Engineer: The target is a cupin domain-containing protein from Burkholderia: MTENSIPTTKPSDIFDLKTGIFNLLPKSGVVKVVNELPHEKNPIHFHENEETLLILEGSLKLYWQDQESELFVEAHPGEKIFLPKGIPHYSEAGDSGCFYLITDRFVE

The starting antibody Fv, numbered sequentially along each chain, is: VH: EVQLVESGGGLVKPGGSLRLSCAASGYSFSEYFLHWVRQAPGKGLEWIGYIVALSDTTHYNEKFKTRFTISVDKAKNSAYLQMNSLRAEDTAVYYCTRGNESTQQLAYWGQGTLVTVSS VL: DIQMTQSPSSLSASVGDRVTITCRASEDISQFVAWYQQKPGKVPKLLIYDADNLETGVPSRFSGTGSGTDYTLTISSLQPEDVATYFCQQSWSLSATFGQGTKLEIK

Here is the predicted structure of the unmutated complex.
């Protein structure tokens, strides 16, 4: 089974904060609540651990480099973004900003 | 203390190849971007590319993409720049430098290694 | 890739002068710009990151400002040891593009 090595999105049918927090809560780690203004940007970075984002309001466009091309995903309310560890990426919130949850699992 | 030490520079004829090494110490090698930057004599800084050791993910300035390759040996805390089909305009001091996890600000620089390409 | 255009390419000023160096990005980089100092014969040194944050140990006469595509490095009172070439660099996207540099000399 090939490990997922690129960012992906999937629908979740989770649209509210309470359900989102319980769904994303890791055994060890944190869930962060993030609010970004319209077109707010996050510069290129990567994470030591995989992360999951759940979009509750607005949208988020997330970019990364795949071999020859810059690729992106765009996520909307009720969708998750799965971020593999060690993959550099940057992002921009949509025209209405973005309100989302992000889980960050502590590695032992 | 964070240290970056380049080696492997020298004189090479046009069309030749050379591999530069960057030995890193004083930090967790897999947690940061590692960049290669060059500076021709009397000229500005030119970004070559980066590697993320954790994922072996690389990205290159398009100018160098076909001739230069960045790699790592995590066991040795070392990065490499393989340069092929060298030309006179590749004569420069080559630096390895460390970024950070959230931005590509380059706070730590090696002393550089000189590559001279001359017929 | 994002292009960074510095101005001026060189300048000469007197000790005590206020010096400004500008950098323009080809697109909005949201304050993700760094400034570097390279003294003659030395390696580059990070001065300012994220447009307006001084790196540890950098004298307070250095400051940065800007937004969108336009950024400025200021030296409020030029000192003899500030003779150097100064570079801007965008740190927003996948590439780490530098401006072409500004050579600063003392009259």
């Amino acid at each position: 089974m090939t490990e997922n090595s690129i960012p992906t999105t999937k629908p979740s049918d989770i649209f509210d904060l309470k359900t989102g927090i319980f769904n994303l809560l890791p055994k060890s780690g944190v869930v962060k609540v993030v609010n970004e203004l319209p077109h707010e940007k996050n510069p290129i970075h990567f994470h030591e651990n995989e992360e999951t984002l759940l979009i509750l309001e607005g949208s988020l466009k997330l970019y990364w480099q795949d071999q020859e091309s810059e690729l992106f995903v765009e996520a909307h309310p009720g969708e998750k973004i799965f971020l593999p560890k060690g993959i550099p990426h940057y992002s921009e919130a949509g025209d209405s900003g973005c309100f989302y949850l992000i889980t960050d699992r502590f590695v032992e | 203390e964070v240290q970056l030490v380049e080696s492997g520079g020298g004189l090479v004829k046009p069309g030749g190849s050379l591999r530069l090494s960057c030995a890193a110490s004083g930090y967790s090698f897999s947690e940061y971007f590692l960049h290669w930057v060059r500076q021709a004599p009397g000229k500005g800084l030119e970004w070559i590319g980066y590697i993320v050791a954790l994922s072996d993910t690389t990205h290159y300035n398009e100018k160098f993409k076909t001739r230069f390759t960045i790699s790592v040996d995590k066991a040795k805390n070392s990065a490499y720049l393989q340069m092929n089909s060298l030309r006179a305009e590749d004569t420069a001091v080559y630096y390895c430098t460390r970024g950070n996890e959230s931005t590509q600000q380059l706070a730590y620089w090696g002393q550089g290694t000189l590559v001279t390409v001359s017929s | 890739d994002i292009q960074m255009t510095q101005s001026p390419s060189s300048l000469s000023a007197s000790v005590g002068d206020r010096v400004t160096i500008t950098c323009r990005a080809s697109e909005d980089i949201s304050q993700f710009v760094a400034w570097y100092q390279q003294k003659p014969g030395k390696v580059p040194k990070l001065l300012i990151y994220d447009a307006d944050n001084l790196e540890t140990g950098v004298p307070s006469r250095f400051s940065g400002t800007g937004s969108g595509t336009d950024y400025t490095l200021t030296i409020s009172s030029l000192q003899p040891e500030d003779v150097a070439t100064y570079f801007c660099q965008q740190s927003w996207s996948l590439s780490a593009t530098f401006g072409q540099g500004t050579k600063l000399e003392i009259k």

Analyst: All structures and binding effects here are computed, not measured, and may be mistaken.

Engineer: What does heavy E31S+T57I+S102G do?

Analyst: Heavy Glu31 lies against target Glu48, heavy Thr57 meets target Pro88, and heavy Ser102 grazes target Pro43 to His45. Predicted affinity increases, making this the parent. Heavy Ser31 hydrogen-bonds to target Glu48, and heavy Ile57 adds target Ile87. Less charge repulsion and more hydrophobic contact probably help, though this candidate cannot separate them.

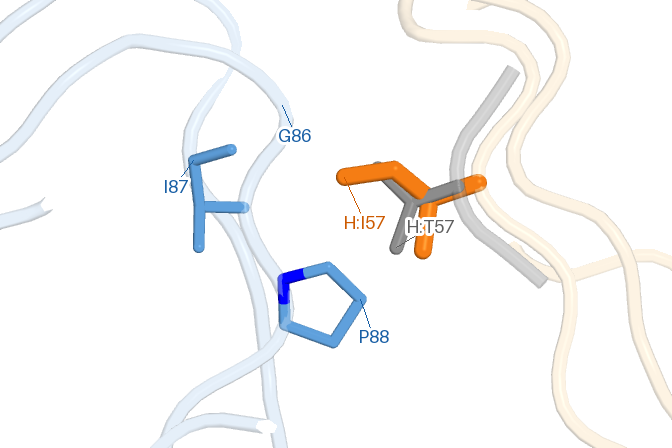
Heavy T57I (old side chain gray, new orange) beside target Gly86, Ile87 and Pro88 (blue). In every panel, a dashed line is a polar contact in that particular model; the discussion ignores those that don't recur across predictions.

Engineer: And heavy S31T+G102E+Q104N?

Analyst: Heavy Ser31 bonds to target Glu48, heavy Gly102 skims target Ile44 to Phe46, and heavy Gln104 rests on target Ile44. Predicted binding is essentially unchanged, so the parent stays. Heavy Thr31 touches target Glu48 without the hydrogen bond, suggesting that bond is dispensable, and heavy Glu102 gains no firm contact.

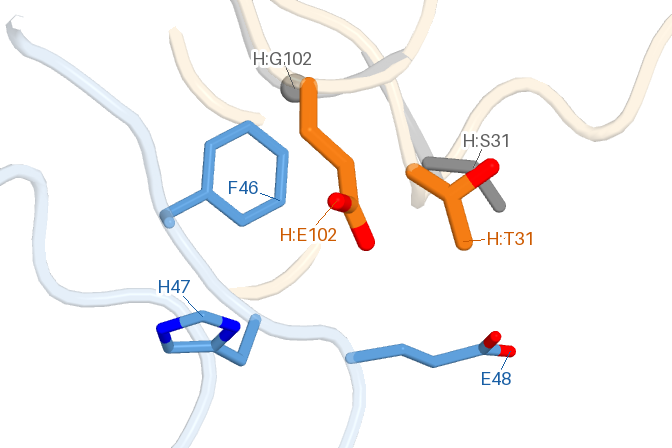
Heavy G102E+S31T with target Phe46, His47 and Glu48.

Engineer: What about heavy I57V+Q104D with light W92Y?

Analyst: Heavy Ile57 covers target Ile87 and Pro88, and heavy Gln104 meets target Ile44. Light Trp92 contacts target Lys41, Asn42, Pro43 and Tyr90, with a backbone hydrogen bond to Ile44. Predicted affinity holds about level, and the parent remains. Light Tyr92 preserves those contacts. Heavy Val57 loses target Ile87, perhaps offset by added packing elsewhere.

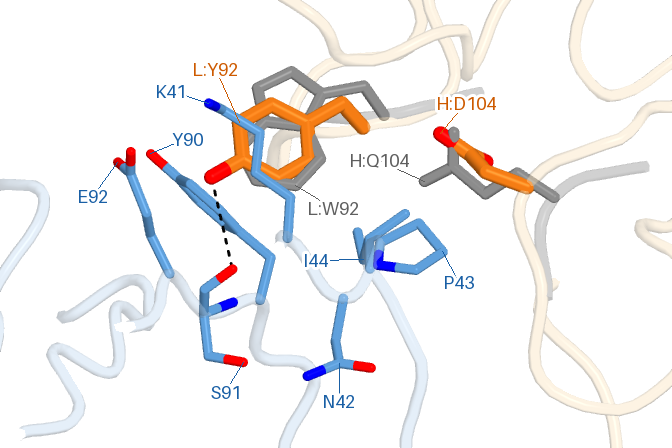
Light W92Y and heavy Q104D with target Lys41 to Ile44 and Tyr90.

Engineer: How does heavy F33G+L54M+S55G fare?

Analyst: Heavy Phe33 sits against target His45, Phe46 and Pro88, and heavy Leu54 against target Glu48, Lys85 and Gly86. Heavy Ser55 hydrogen-bonds to that glycine's backbone. The candidate is predicted to diminish binding greatly, with no reliable placement on the target. The glycines may remove packing and loosen the loops.

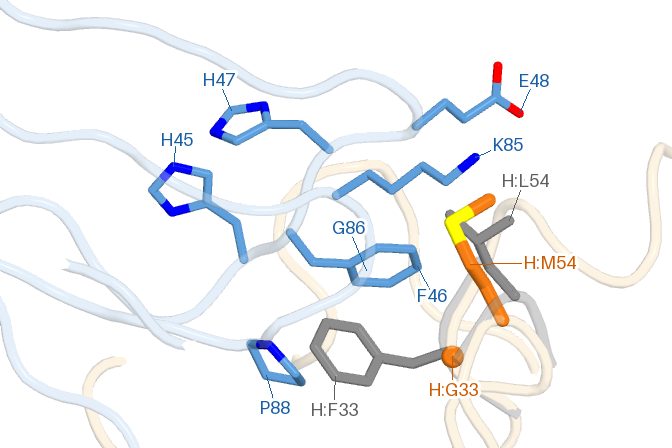
Heavy L54M+F33G near target Phe46, Glu48, Gly86 and Pro88.

Engineer: And heavy Q104N alone?

Analyst: The glutamine touches target Ile44. Predicted binding is about the same, so the mutation is not kept. Asparagine still reaches that residue, suggesting the extra length is unnecessary.

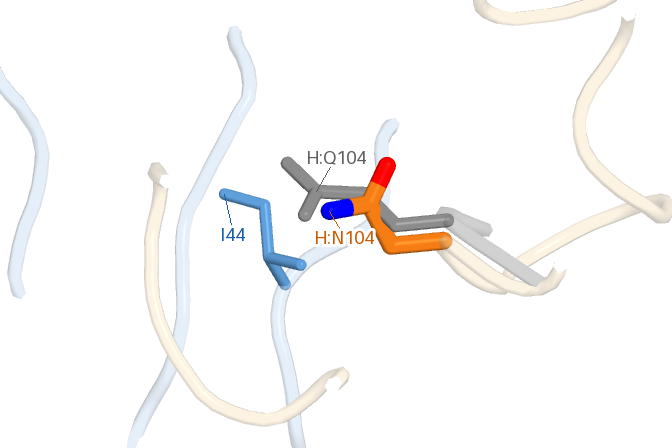
Heavy Q104N beside target Ile44.

Engineer: What happens with heavy Y32I?

Analyst: The tyrosine only brushes target Phe46. Predicted affinity decreases. Isoleucine brushes it too, but hydrogen bonds disappear from heavy Ser31 to target Glu48 and from light Ser30 to target Lys41. The ring may act indirectly, supporting the loop's shape.

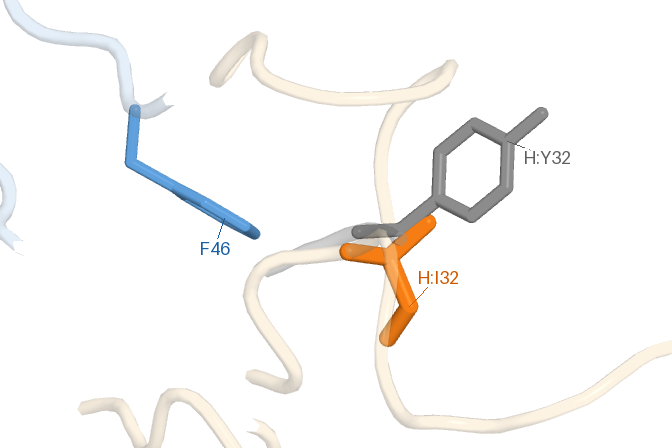
Heavy Y32I beside target Phe46.

Engineer: And light L94F?

Analyst: The leucine contacts target Ile44 and Gln65. This mutation is predicted to boost binding and joins the parent. Phenylalanine keeps both and adds target Trp64, Glu70, Pro88 and Tyr90, while heavy His59 gains a hydrogen bond to target Gln65. The broad ring seems to fill this partly aromatic patch more completely.

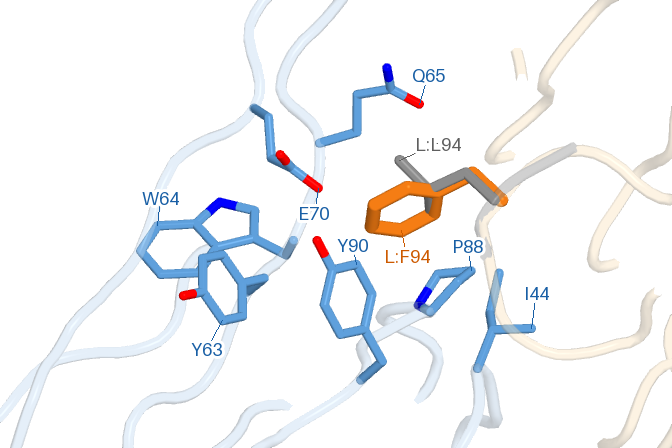
Light L94F among target Ile44, Trp64, Gln65, Glu70 and Tyr90.

Engineer: What comes of heavy S30A+Y50A+S55T?

Analyst: Heavy Ser30 grazes target Phe46, heavy Tyr50 leans on target Ile44 and Pro88, and heavy Ser55 bonds to target Gly86. Predicted binding is reduced. Heavy Thr55 keeps the bond, but heavy Ala50 has no stable contact, and heavy Phe33 loses target Ile44 and His45. Removing the tyrosine ring is the likeliest cause, though it is not isolated.

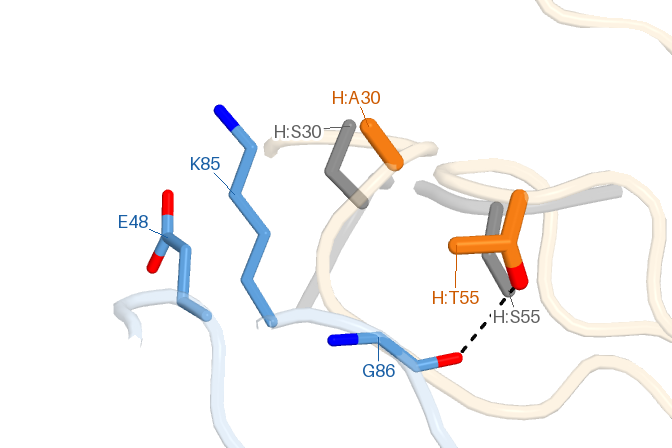
Heavy S55T+S30A with target Glu48, Lys85 and Gly86.

Engineer: And heavy F33W+L54R+S55V?

Analyst: Heavy Phe33 spans target Ile44 to Phe46 and Pro88, while heavy Leu54 and Ser55 meet the target around Gly86. Predicted affinity decreases sharply, and no dependable complex emerges. Tryptophan may crowd the site, arginine brings charge near target Lys85, and valine lacks serine's hydroxyl; any could contribute.

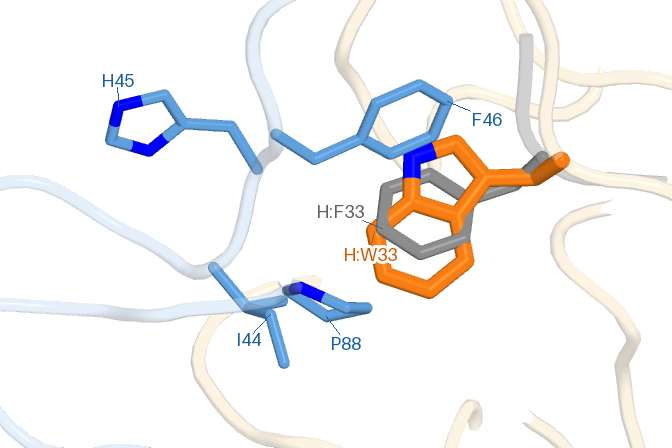
Heavy F33W with target Ile44, His45, Phe46 and Pro88.

Engineer: How about heavy F33P+Y50L with light D28G?

Analyst: Both heavy-chain rings contact target Ile44 and Pro88, while light Asp28 hardly reaches target Lys41. Predicted binding is greatly reduced, and the arrangement is too uncertain to assign contacts. Losing both rings plausibly strips the hydrophobic center, and proline may distort the backbone.

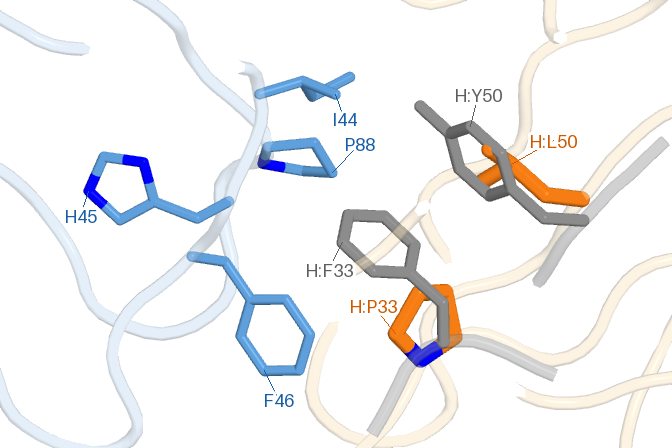
Heavy F33P+Y50L facing target Ile44, His45, Phe46 and Pro88.

Engineer: And heavy Y50R+V52P with light F94I?

Analyst: Heavy Tyr50 and Val52 share target Pro88, and light Phe94 fills the patch around target Trp64. This is predicted to diminish binding severely. Heavy Pro52 keeps valine's contacts, but heavy Arg50 loses target Pro88, and light Ile94 retains only target Gln65 and Tyr90. Charge against a nonpolar surface and thinner packing may both hurt.

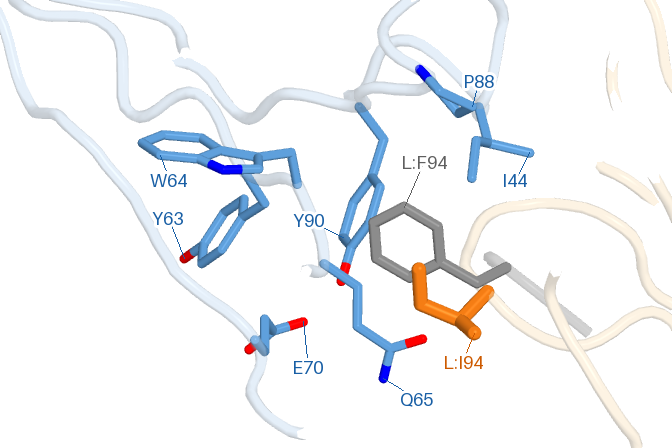
Light F94I among target Ile44, Trp64, Gln65 and Tyr90.

Engineer: What does heavy L54R+G102Q with light D28E do?

Analyst: Heavy Leu54 touches target Glu48, Lys85 and Gly86, heavy Gly102 shares a backbone hydrogen bond with target Phe46, and light Asp28 skims target Lys41. Predicted affinity decreases steeply. Heavy Gln102 keeps the bond, and heavy Arg54 forms a salt bridge with target Glu48 but approaches target Lys85. Repulsion may outweigh the bridge, although the contacts do not clearly explain so large a loss.

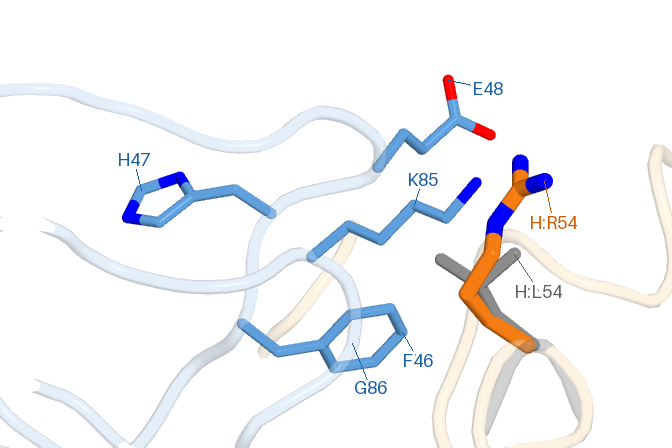
Heavy L54R near target Glu48, Lys85 and Gly86.

Engineer: And the reversion, heavy I57T?

Analyst: The isoleucine lies across target Ile87 and Pro88. Predicted binding is reduced, so it stays in the parent. Threonine touches only the proline, which supports a role for hydrophobic reach to target Ile87, though valine is tolerated in the earlier combination.

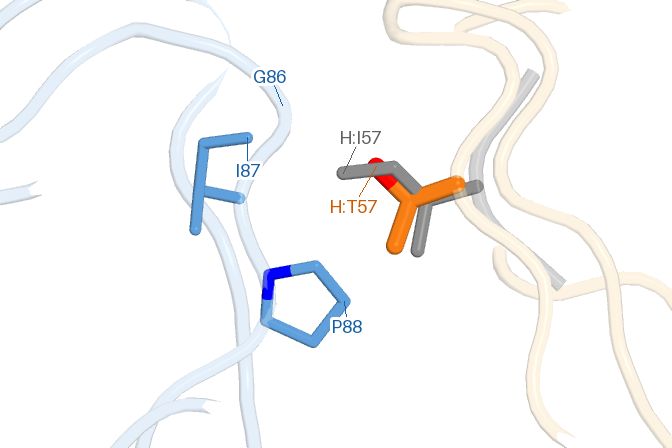
Heavy I57T beside target Gly86, Ile87 and Pro88.

Engineer: What about heavy S28N+V52R with light D28Y?

Analyst: Heavy Val52 nestles against target Phe46 and Pro88; heavy Ser28 and light Asp28 merely graze target Glu48 and Lys85, respectively. Predicted affinity decreases greatly, leaving no trustworthy binding geometry. A long, charged arginine in valine's small nonpolar space is the main suspect, but the other mutations may contribute.

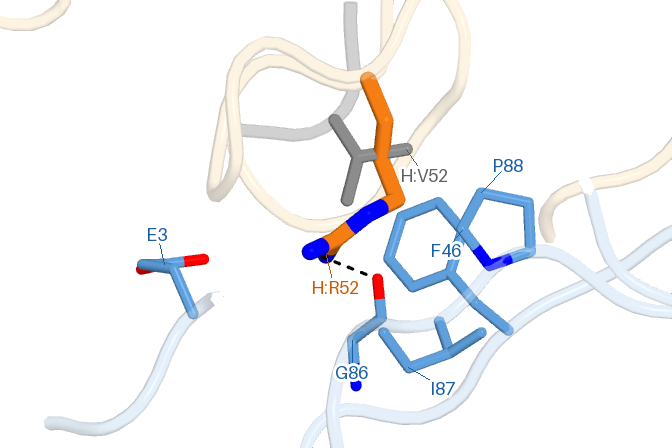
Heavy V52R near target Phe46, Ile87 and Pro88.

Engineer: And heavy F33M+T103G with light W92L?

Analyst: Heavy Phe33 covers target Ile44 to Phe46 and Pro88, heavy Thr103 brushes target Ile44 and His45, and light Trp92 meets target Lys41 to Pro43 and Tyr90. Predicted binding is improved, and this becomes the parent. Heavy Met33 retains target Phe46 and Pro88. Light Leu92 retains target Lys41, Pro43 and the backbone bond to Ile44.

Light Asp28, Ser93 and Phe94 gain contacts with target Lys41, Tyr90 and Tyr63, respectively, while heavy Ser31 and Leu54 lose some packing. Smaller side chains may let the light chain settle better, but no single mutation can take the credit.

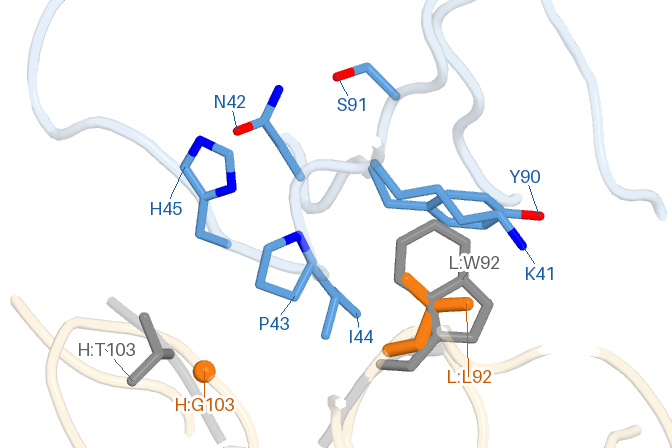
Light W92L and heavy T103G with target Lys41 to His45 and Tyr90.

Engineer: How does heavy G102M+Q104I with light F94L fare?

Analyst: Heavy Gly102 skims target Ile44 to Phe46, heavy Gln104 meets target Ile44, and light Phe94 stretches between target Tyr63 and Tyr90. The candidate is predicted to diminish binding. Light Leu94 loses target Tyr63 and His89, consistent with a preference for the ring, though the heavy mutations may also matter.

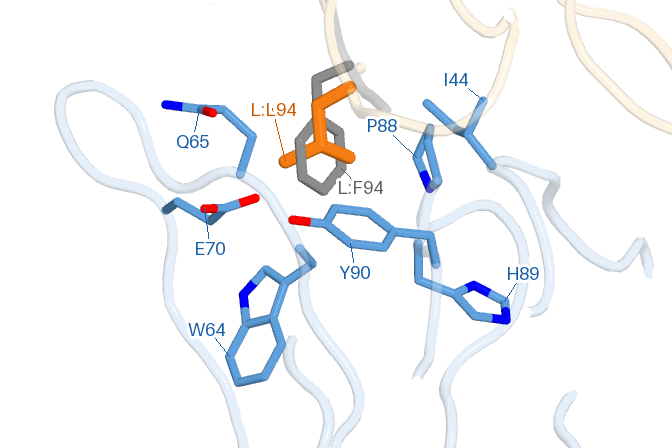
Light F94L among target Ile44, Trp64, His89 and Tyr90.

Engineer: Which design is best overall?

Analyst: The last parent, carrying heavy E31S+F33M+T57I+S102G+T103G and light W92L+L94F. Its predicted binding is greatly improved over the start, with a confidently modelled interface: VH: EVQLVESGGGLVKPGGSLRLSCAASGYSFSSYMLHWVRQAPGKGLEWIGYIVALSDITHYNEKFKTRFTISVDKAKNSAYLQMNSLRAEDTAVYYCTRGNEGGQQLAYWGQGTLVTVSS VL: DIQMTQSPSSLSASVGDRVTITCRASEDISQFVAWYQQKPGKVPKLLIYDADNLETGVPSRFSGTGSGTDYTLTISSLQPEDVATYFCQQSLSFSATFGQGTKLEIK

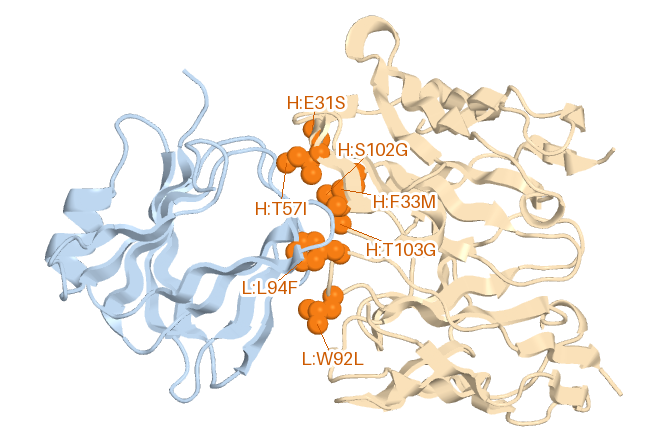
The final complex, target pale blue and binder pale orange, with mutated side chains as orange spheres.

Engineer: What does this target want from a binder?

Analyst: The predictions favor hydrophobic coverage of target Ile44, Phe46, Ile87, Pro88 and Tyr90. Single mutations support an aromatic ring at light Phe94, nonpolar reach at heavy Ile57, and keeping heavy Tyr32.

Combined mutations suggest retaining the ring of heavy Tyr50 and the compact heavy Val52, with small, neutral heavy Ser31 beside target Glu48 and a hydroxyl at heavy position 55 for target Gly86. Heavy Met33 and light Leu92 indicate that moderate hydrophobic bulk suffices there, and glycine fits heavy positions 102 and 103.

The predictions disfavor candidates with arginine at heavy positions 50, 52 or 54, or glycine, proline or tryptophan at heavy position 33, though none of these appears alone. They also argue against trading the ring of light Phe94 for a smaller aliphatic side chain.